# Substitutions in a minibinder against an SMI1/KNR4 family protein

The target is an SMI1/KNR4 family protein from Paenibacillaceae.

Target sequence: MNIKAIYQLLRDHQITLAPGLSDKEVSQIESIYNIQFPPDLRELLQYVLPIGRSFPIWRDFSKSTMAAIRRQLDAPLEGILFDIEHNQFWHHSWGARPNHLEEAKKIACQEYLKVPPLIPVYGHRYIPSTPAEVGNPVLSVHQTDIIYYGSNLEEYFKIEYRLKAQSELDDAKIKYITFWSQLIEG

Starting binder sequence: MRPKDSPEQKKERLEKRKLKIVAKYKAEAEKDVKAGLVSAEDAKEFKEFLDEIAKKSLEEAKEYFLKHYEKFIELFPDAIDYLADVFK

Co-folded model of the target and the binder:
């Protein structure tokens, strides 16, 4: 990952940049939200902390900000639950869909505990936290309408800021992510 | 991930996404009223805005969104962020 290129890209787009997260701040954030940053996102956020409307406010431990980040962390599941109710969504690996909606939602919540957690990068762009490796794909998440928005974090920022078209995404470099890649690829 | 989609297929996907966002956030506005988080008047106005987005073409919906979205940012920020992404 060329972190200096990402830094320069953010500066060129006049994104406010604060000092990167300390090791103590990362440990505190991961404990509060029960998450693990993938290594490349951790490296970026420790190099420089982007500040702006759609960037998670990781350094702000106020109750309102913590609630907002928890909502953002939960949004992919809430989108799945909505589509179970309103768009007949059912994952093929979940067995037969029960007739009762509340039971269907309960199964989905139980199965969701097993999937790679999604960490917000910017707005509704997410990066899987597992495998705990560099180079996981960045996803654009709209309920169960999910697409790749970068083969990795660097390509994602180039696409987000229009240095590269989303149609030019490097498909060959996309790491397969259990559950999520199946939803994207069909 | 559909980088090989034709321009027409991408437009169809964006239209479907627009309609899914509208349906979800109309439902969320109703929940917000019941929870006392927003007034019935504010939710009604927002749902009317979403209905206008839903019935317009992507191009017309983008123009309508850009003209009207700012008054909804404070109370309905997630919906505005998702819609802005569709029209990006």
């Amino acid at each position: 990952m060329n972190i200096k290129a990402i830094y320069q890209l953010l500066r060129d787009h006049q994104i406010t940049l604060a000092p990167g997260l300390s090791d103590k701040e990362v440990s505190q954030i991961e404990s509060i939200y029960n998450i693990q940053f993938p290594p490349d996102l951790r490296e970026l956020l420790q190099y420089v902390l982007p500040i702006g409307r759609s960037f998670p406010i990781w350094r702000d431990f106020s109750k309102s900000t913590m609630a907002a980040i928890r909502r953002q962390l939960d949004a992919p599941l809430e989108g799945i639950l909505f589509d179970i109710e309103h768009n007949q969504f059912w994952h093929h690996s979940w067995g037969a869909r029960p007739n009762h909606l509340e039971e269907a939602k309960k199964i989905a919540c139980q199965e969701y505990l097993k999937v790679p957690p999604l960490i917000p990068v910017y707005g509704h762009r997410y990066i899987p936290s597992t495998p705990a490796e560099v180079g996981n794909p960045v996803l654009s998440v709209h309920q169960t309408d999910i697409i790749y928005y970068g083969s990795n974090l660097e390509e994602y920022f180039k696409i987000e800021y229009r240095l590269k078209a989303q149609s030019e995404l490097d498909d060959a470099k996309i790491k397969y992510i259990t559950f999520w890649s199946q939803l994207i690829e069909g | 991930m559909r980088p090989k989609d034709s321009p027409e297929q991408k437009k169809e996907r964006l239209e479907k996404r627009k309609l899914k966002i509208v349906a979800k956030y109309k439902a969320e506005a109703e929940k917000d009223v019941k929870a006392g988080l927003v007034s019935a008047e504010d939710a009604k106005e927002f749902k009317e805005f979403l209905d206008e987005i839903a019935k317009k073409s992507l191009e017309e919906a983008k123009e309508y969104f850009l003209k009207h979205y700012e008054k909804f940012i404070e109370l309905f920020p997630d919906a505005i962020d998702y819609l802005a992404d569709v029209f990006k």

Every structure and binding effect described here is a computational prediction, not a measurement.

## Helix 4 and the C-terminal residue

The K20I/K88N variant is assessed for binding to the target and is predicted to bind far less strongly than the running best, the starting design. Binder Lys20 and Lys88 originally form salt bridges with target Asp83 and Glu160, respectively, whereas the variant has no reliable bound arrangement. The loss of either positive charge could be responsible.

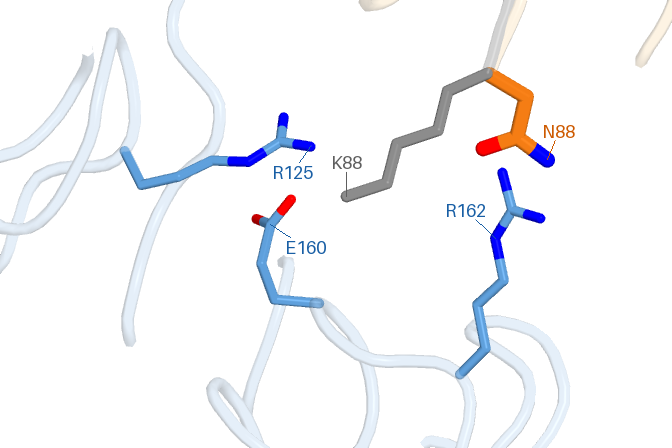
K88N is overlaid on the earlier pose, with the old side chain in gray, the new one in orange, and target Arg125, Glu160 and Arg162 in blue. These views use one predicted model apiece and draw its polar contacts as dashes; only those that persist from model to model count as bonds in the text.

Predicted engagement of the target by the D85F variant wanes sharply. Binder Asp85, in helix 4, pairs with target Arg125 and both hydrogen-bonds to and rests against target His142. The variant cannot be placed with confidence, plausibly because a bulky, uncharged ring cannot replace a carboxylate at this polar site.

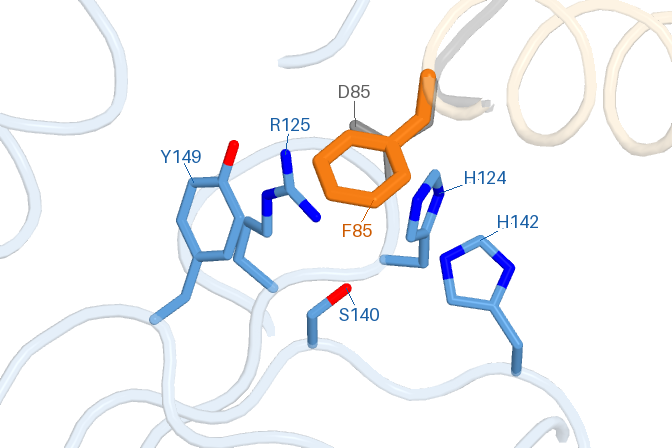
D85F is overlaid on the earlier pose beside target His124, Arg125, Ser140, His142 and Tyr149.

As far as predicted binding goes, K88W is highly detrimental. The binder's terminal Lys88 bridges to target Glu160 while lying near the like charge of target Arg125. Tryptophan yields no dependable pose, suggesting that the salt bridge is worth more than relief from that repulsion.

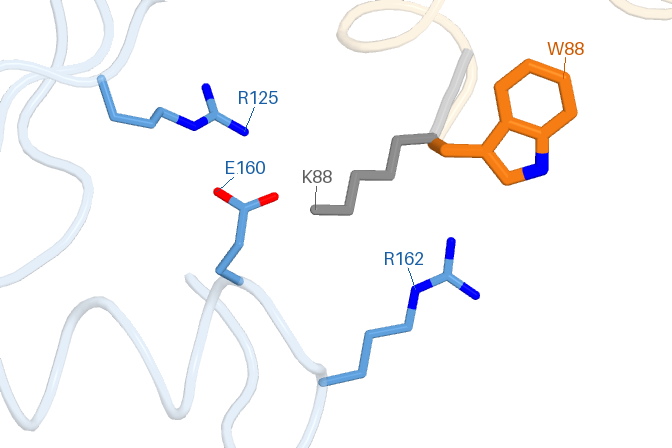
K88W is overlaid on the earlier pose near target Arg125, Glu160 and Arg162.

The complex with the P77I/D85S variant is computed to be far less tight than that with the running best. Binder Pro77, in helix 4, only grazes target Arg53, while binder Asp85 engages target Arg125 and His142. The new geometry is uncertain. Losing the carboxylate would fit the D85F result, although the proline substitution may also contribute.

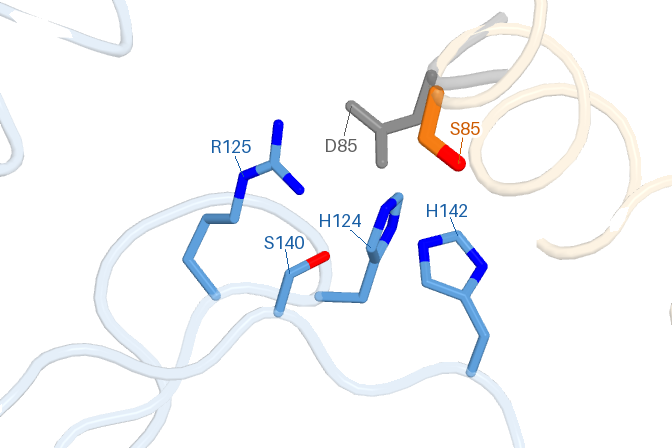
D85S is overlaid on the earlier pose beside target His124, Arg125, Ser140 and His142.

## The chain ends and the interface helices

Modeling suggests that, upon P3I/I21M, the binder loses much of its affinity. Its N-terminal Pro3 originally brushes target Gln166, Ser167 and Asp171, and its Ile21, in helix 1, brushes target His142 and Gln143. No trustworthy complex emerges, and such light contacts do not explain so large a loss.

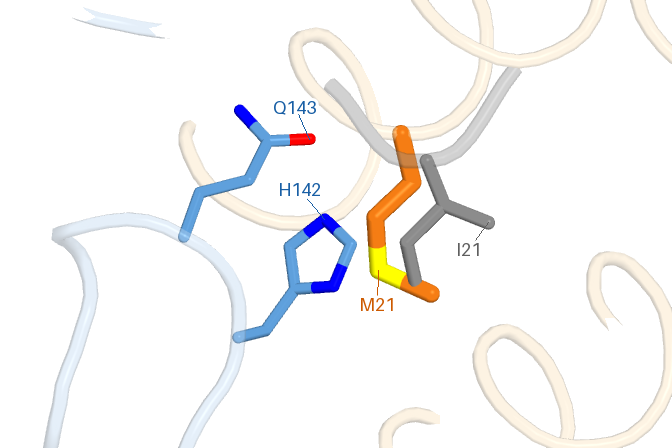
I21M is shown with target His142 and Gln143.

Assessed for binding, the R13D/D81A variant is predicted to bind far less strongly than the running best. Binder Arg13, in helix 1, skims target Asp145 and Ile147, and binder Asp81, in helix 4, forms a salt bridge with target Arg53. The variant's placement is unresolved. An acid introduced near target Asp145 and an acid withdrawn from target Arg53 could each be costly.

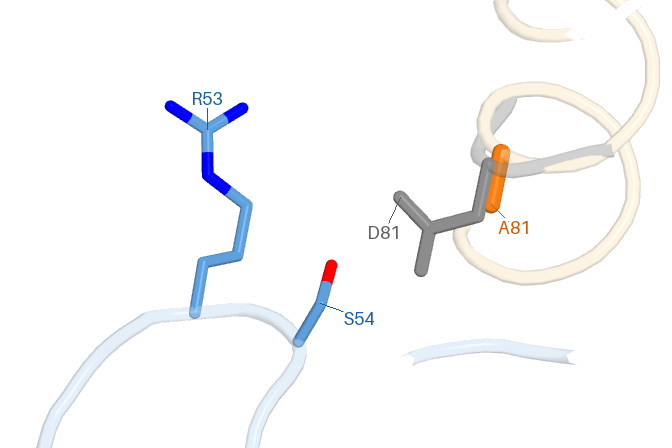
D81A is shown with target Arg53 and Ser54.

Modeled engagement of the target by the M1F variant persists essentially unchanged. Phenylalanine at the binder's N-terminus lies against target Asp171 as methionine does, while binder Asp85 loses its packing against target His142. The ring appears to offer no net advantage and is not retained.

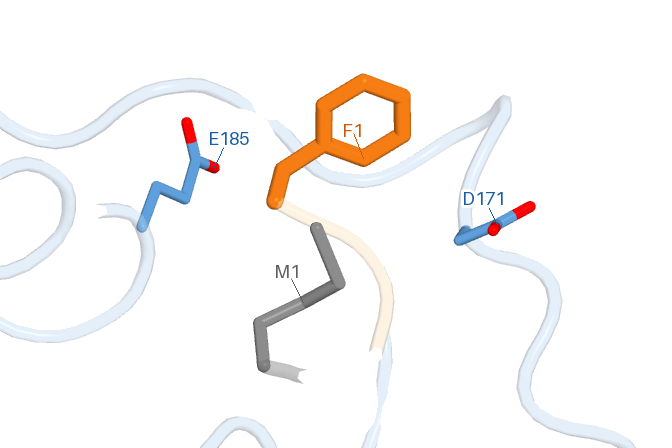
M1F is shown near target Asp171 and Glu185, with the old binder overlaid on the new pose.

For binding to the target, K88Y is predicted to be strongly detrimental. Tyrosine cannot reproduce the salt bridge from binder Lys88 to target Glu160, and no well-defined pose results. Together with the tryptophan result, this suggests that the position needs its positive charge.

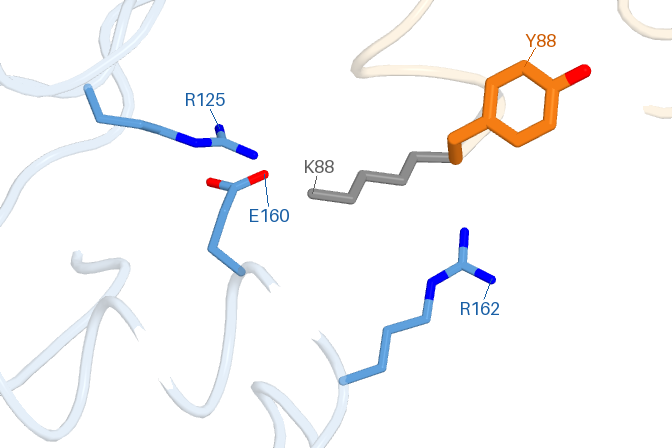
K88Y is overlaid on the earlier pose near target Arg125, Glu160 and Arg162.

## Helix 1 and its partners in helix 4

The K24Y variant is predicted to form a tighter complex than the running best. At this helix 1 position, both lysine and tyrosine lie against target Phe82 and Gln143. Since the partners are unchanged, the gain probably reflects a better match between an aromatic ring and the target's phenylalanine. This variant becomes the running best.

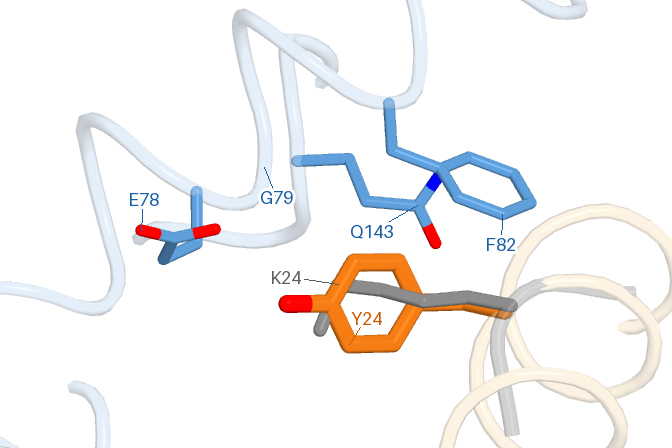
K24Y is shown with target Glu78, Gly79, Phe82 and Gln143.

Modeling suggests that, upon R17L/Y82A, the binder gains a great deal of affinity. In helix 1, Leu17 rests against target Asp145, where arginine forms a salt bridge. In helix 4, Ala82 keeps the tyrosine's contact with target His124 but not with His142. Target His124 also gains a backbone hydrogen bond with binder Asp78 and loses its hydrogen bond and packing with binder Asp85. Smaller side chains may let the helices settle more favorably, but neither substitution can be credited alone. Both are carried forward.

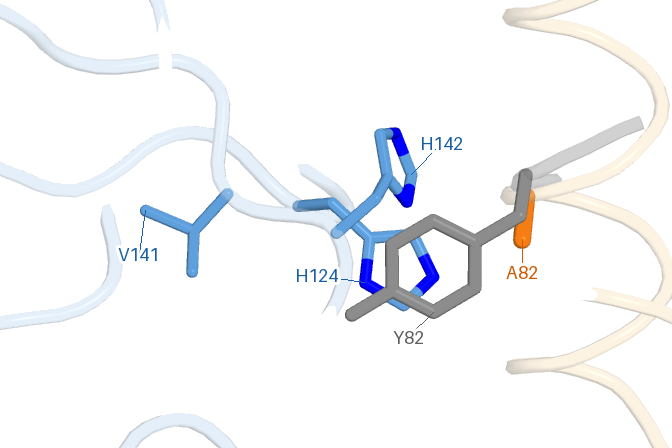
Y82A is shown with target His124, Val141 and His142.

When the K4G/E15K variant is assessed, it is expected to bind about as strongly as the running best. Neither binder position 4, in the N-terminal loop, nor position 15, in helix 1, touches the target consistently before or after. Binder Met1 gains contact with target Gln166 without evident benefit, and the variant is set aside.

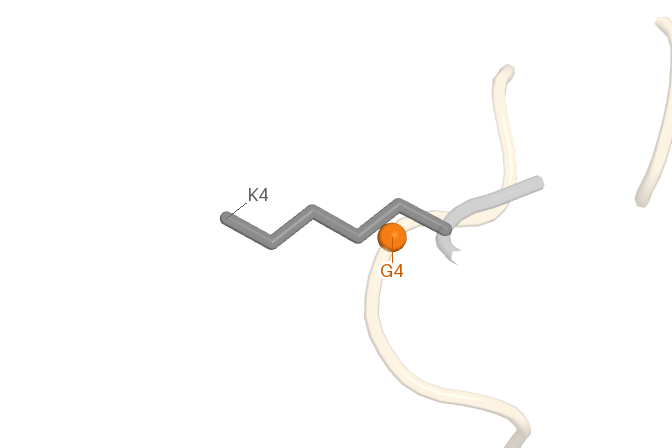
K4G is shown, with no target residue close enough to draw.

Computed engagement of the target by the K20N/D85P variant falls steeply. Binder position 20 makes only glancing contacts with either side chain. Pro85 scarcely reaches target Arg125, lacking the aspartate's salt bridge and its contacts with target His142, which binder Leu17 now touches. Proline may also distort helix 4. Although not isolated here, its effect would fit the losses in every other variant lacking Asp85.

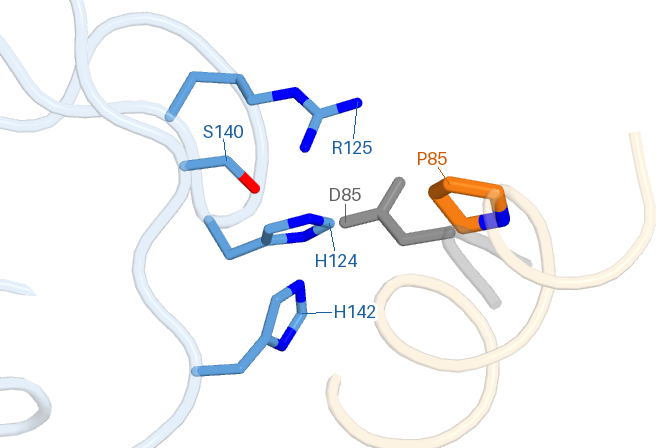
D85P is shown with target His124, Arg125, Ser140 and His142.

## The N-terminal loop and the flanking helical positions

In terms of predicted binding, K4G/K10E is beneficial. Neither binder position has a lasting target contact before or after. Elsewhere, binder Met1 gains a backbone hydrogen bond with target Gln166, and binder Pro3 and Arg13 settle against target Tyr148 and Asp145, respectively. The effect therefore seems indirect, perhaps through repositioning of the N-terminal loop. The neutral K4G/E15K result points toward Glu10, in helix 1, without isolating it. Both substitutions enter the running best.

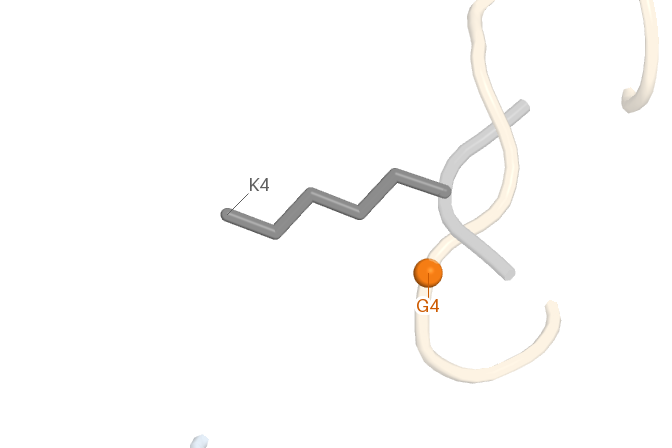
K4G is shown without target residues, as none lies near enough.

The modeled complex with the P3K/F72Y variant is about as tight as that with the running best. Binder Lys3 keeps the proline's contact with target Asp171 but not Tyr148, and position 72, in helix 3, remains without a steady partner. Binder Arg2 reaches target Ile147, binder Lys20 trades a hydrogen bond with target Thr144 for a backbone one with Gln143, and binder Ile21 leaves target His142. These shifts may offset one another, and neither substitution is kept.

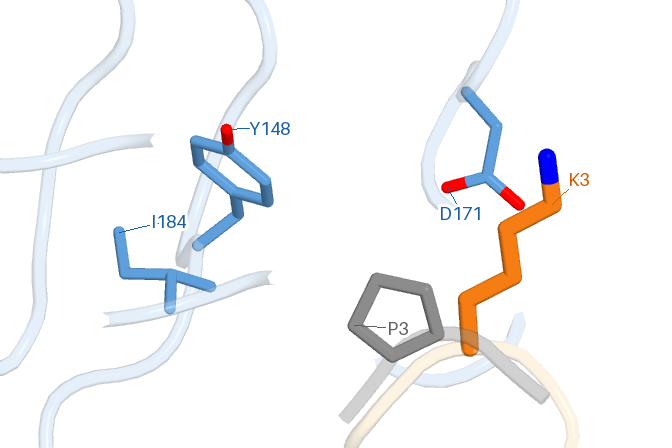
P3K is shown with target Tyr148, Asp171 and Ile184.

Modeling suggests that, upon L17G/A23E, the binder loses affinity. Its Leu17 lies against target His142 and Asp145, whereas glycine only grazes Asp145. Binder Glu23 likewise retains little of alanine's contact with target Phe82. Binder Arg13 releases target Asp145 and Ile147, while binder Lys20 gains a salt bridge with target Asp145 and a backbone hydrogen bond with Gln143. Reduced packing at either site, or glycine loosening helix 1, could explain the decline.

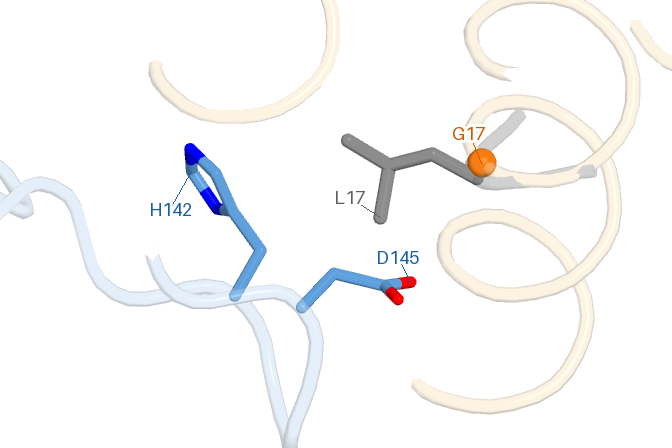
L17G is shown with target His142 and Asp145.

On assessment, the M1F/A23G variant is predicted to bind about as strongly as the running best. Binder Phe1 exchanges a backbone hydrogen bond with target Gln166 for a backbone-to-backbone bond with Tyr148, nestling against target Tyr148, Leu169, Asp171 and Ile174. Binder Gly23, however, largely loses target Phe82. Smaller gains elsewhere accompany the loss of binder Lys20's bonds with target Asp83 and Thr144. A better-seated N-terminus may balance a looser helix 1, and the running best stands.

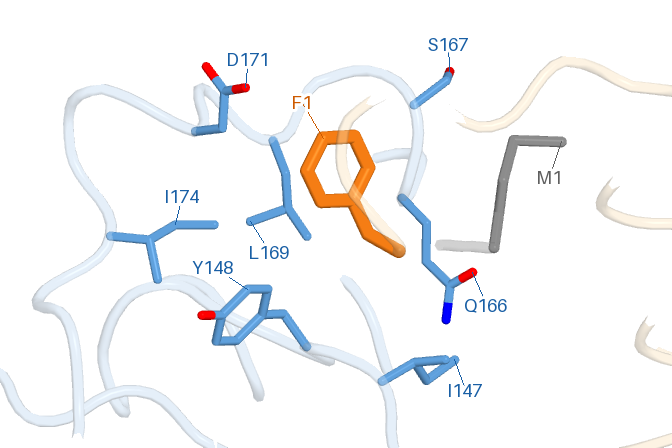
M1F is shown with nearby target residues, including Tyr148, Gln166, Leu169, Asp171 and Ile174.

Predicted engagement of the target by the P77D variant remains much the same. Binder Asp77 packs and forms a salt bridge with target Arg53, which proline only brushes, but binder Asp81 loses its own bridge to that arginine. Contacts around target His124 also rearrange. The ion pair seems to be relocated rather than added, and P77D is not adopted.

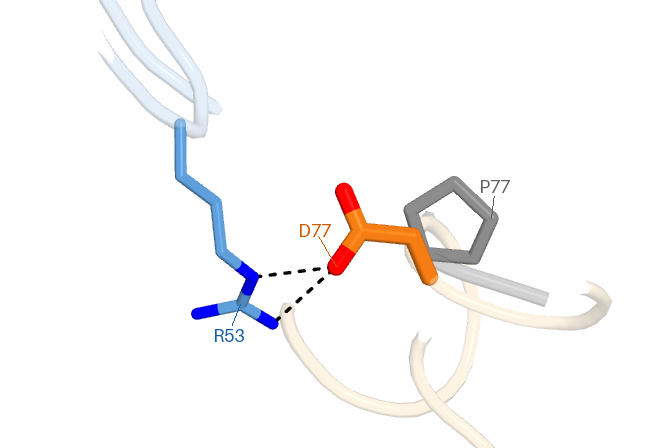
P77D is shown with target Arg53.

## The interface as a whole

The best design overall carries K4G/K10E/R17L/K24Y/Y82A. Its interface is confidently modeled, and it is predicted to bind far more strongly than the starting design.

Final binder sequence: MRPGDSPEQEKERLEKLKLKIVAYYKAEAEKDVKAGLVSAEDAKEFKEFLDEIAKKSLEEAKEYFLKHYEKFIELFPDAIDALADVFK

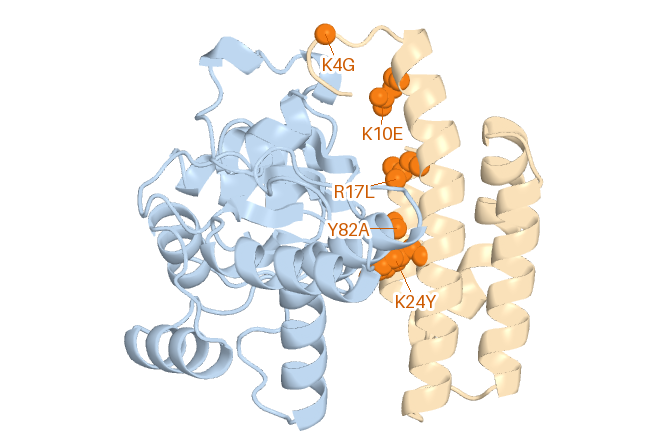
The final complex is shown with the target in pale blue, the binder in pale orange, and side chains that differ from the start as orange spheres.

The predictions favor complementary charges along helix 4 and the C-terminus: binder Asp85 against target Arg125 and His142, binder Lys88 against target Glu160 and, less certainly, binder Asp81 against target Arg53. On helix 1, they favor an aromatic residue at position 24 against target Phe82, with binder Arg13 and Lys20 retained opposite target Asp145 and Asp83. Binder Leu17 and a small Ala82 are favored as a pair near target His142 and His124, as are Gly4 and Glu10 away from the contact surface.

The predictions disfavor removing the charge of binder Asp85 or Lys88, and also the paired substitutions P3I/I21M, R13D/D81A and L17G/A23E. Extra contacts at the binder's N-terminus or position 77 bring no predicted advantage where existing ones are lost alongside them.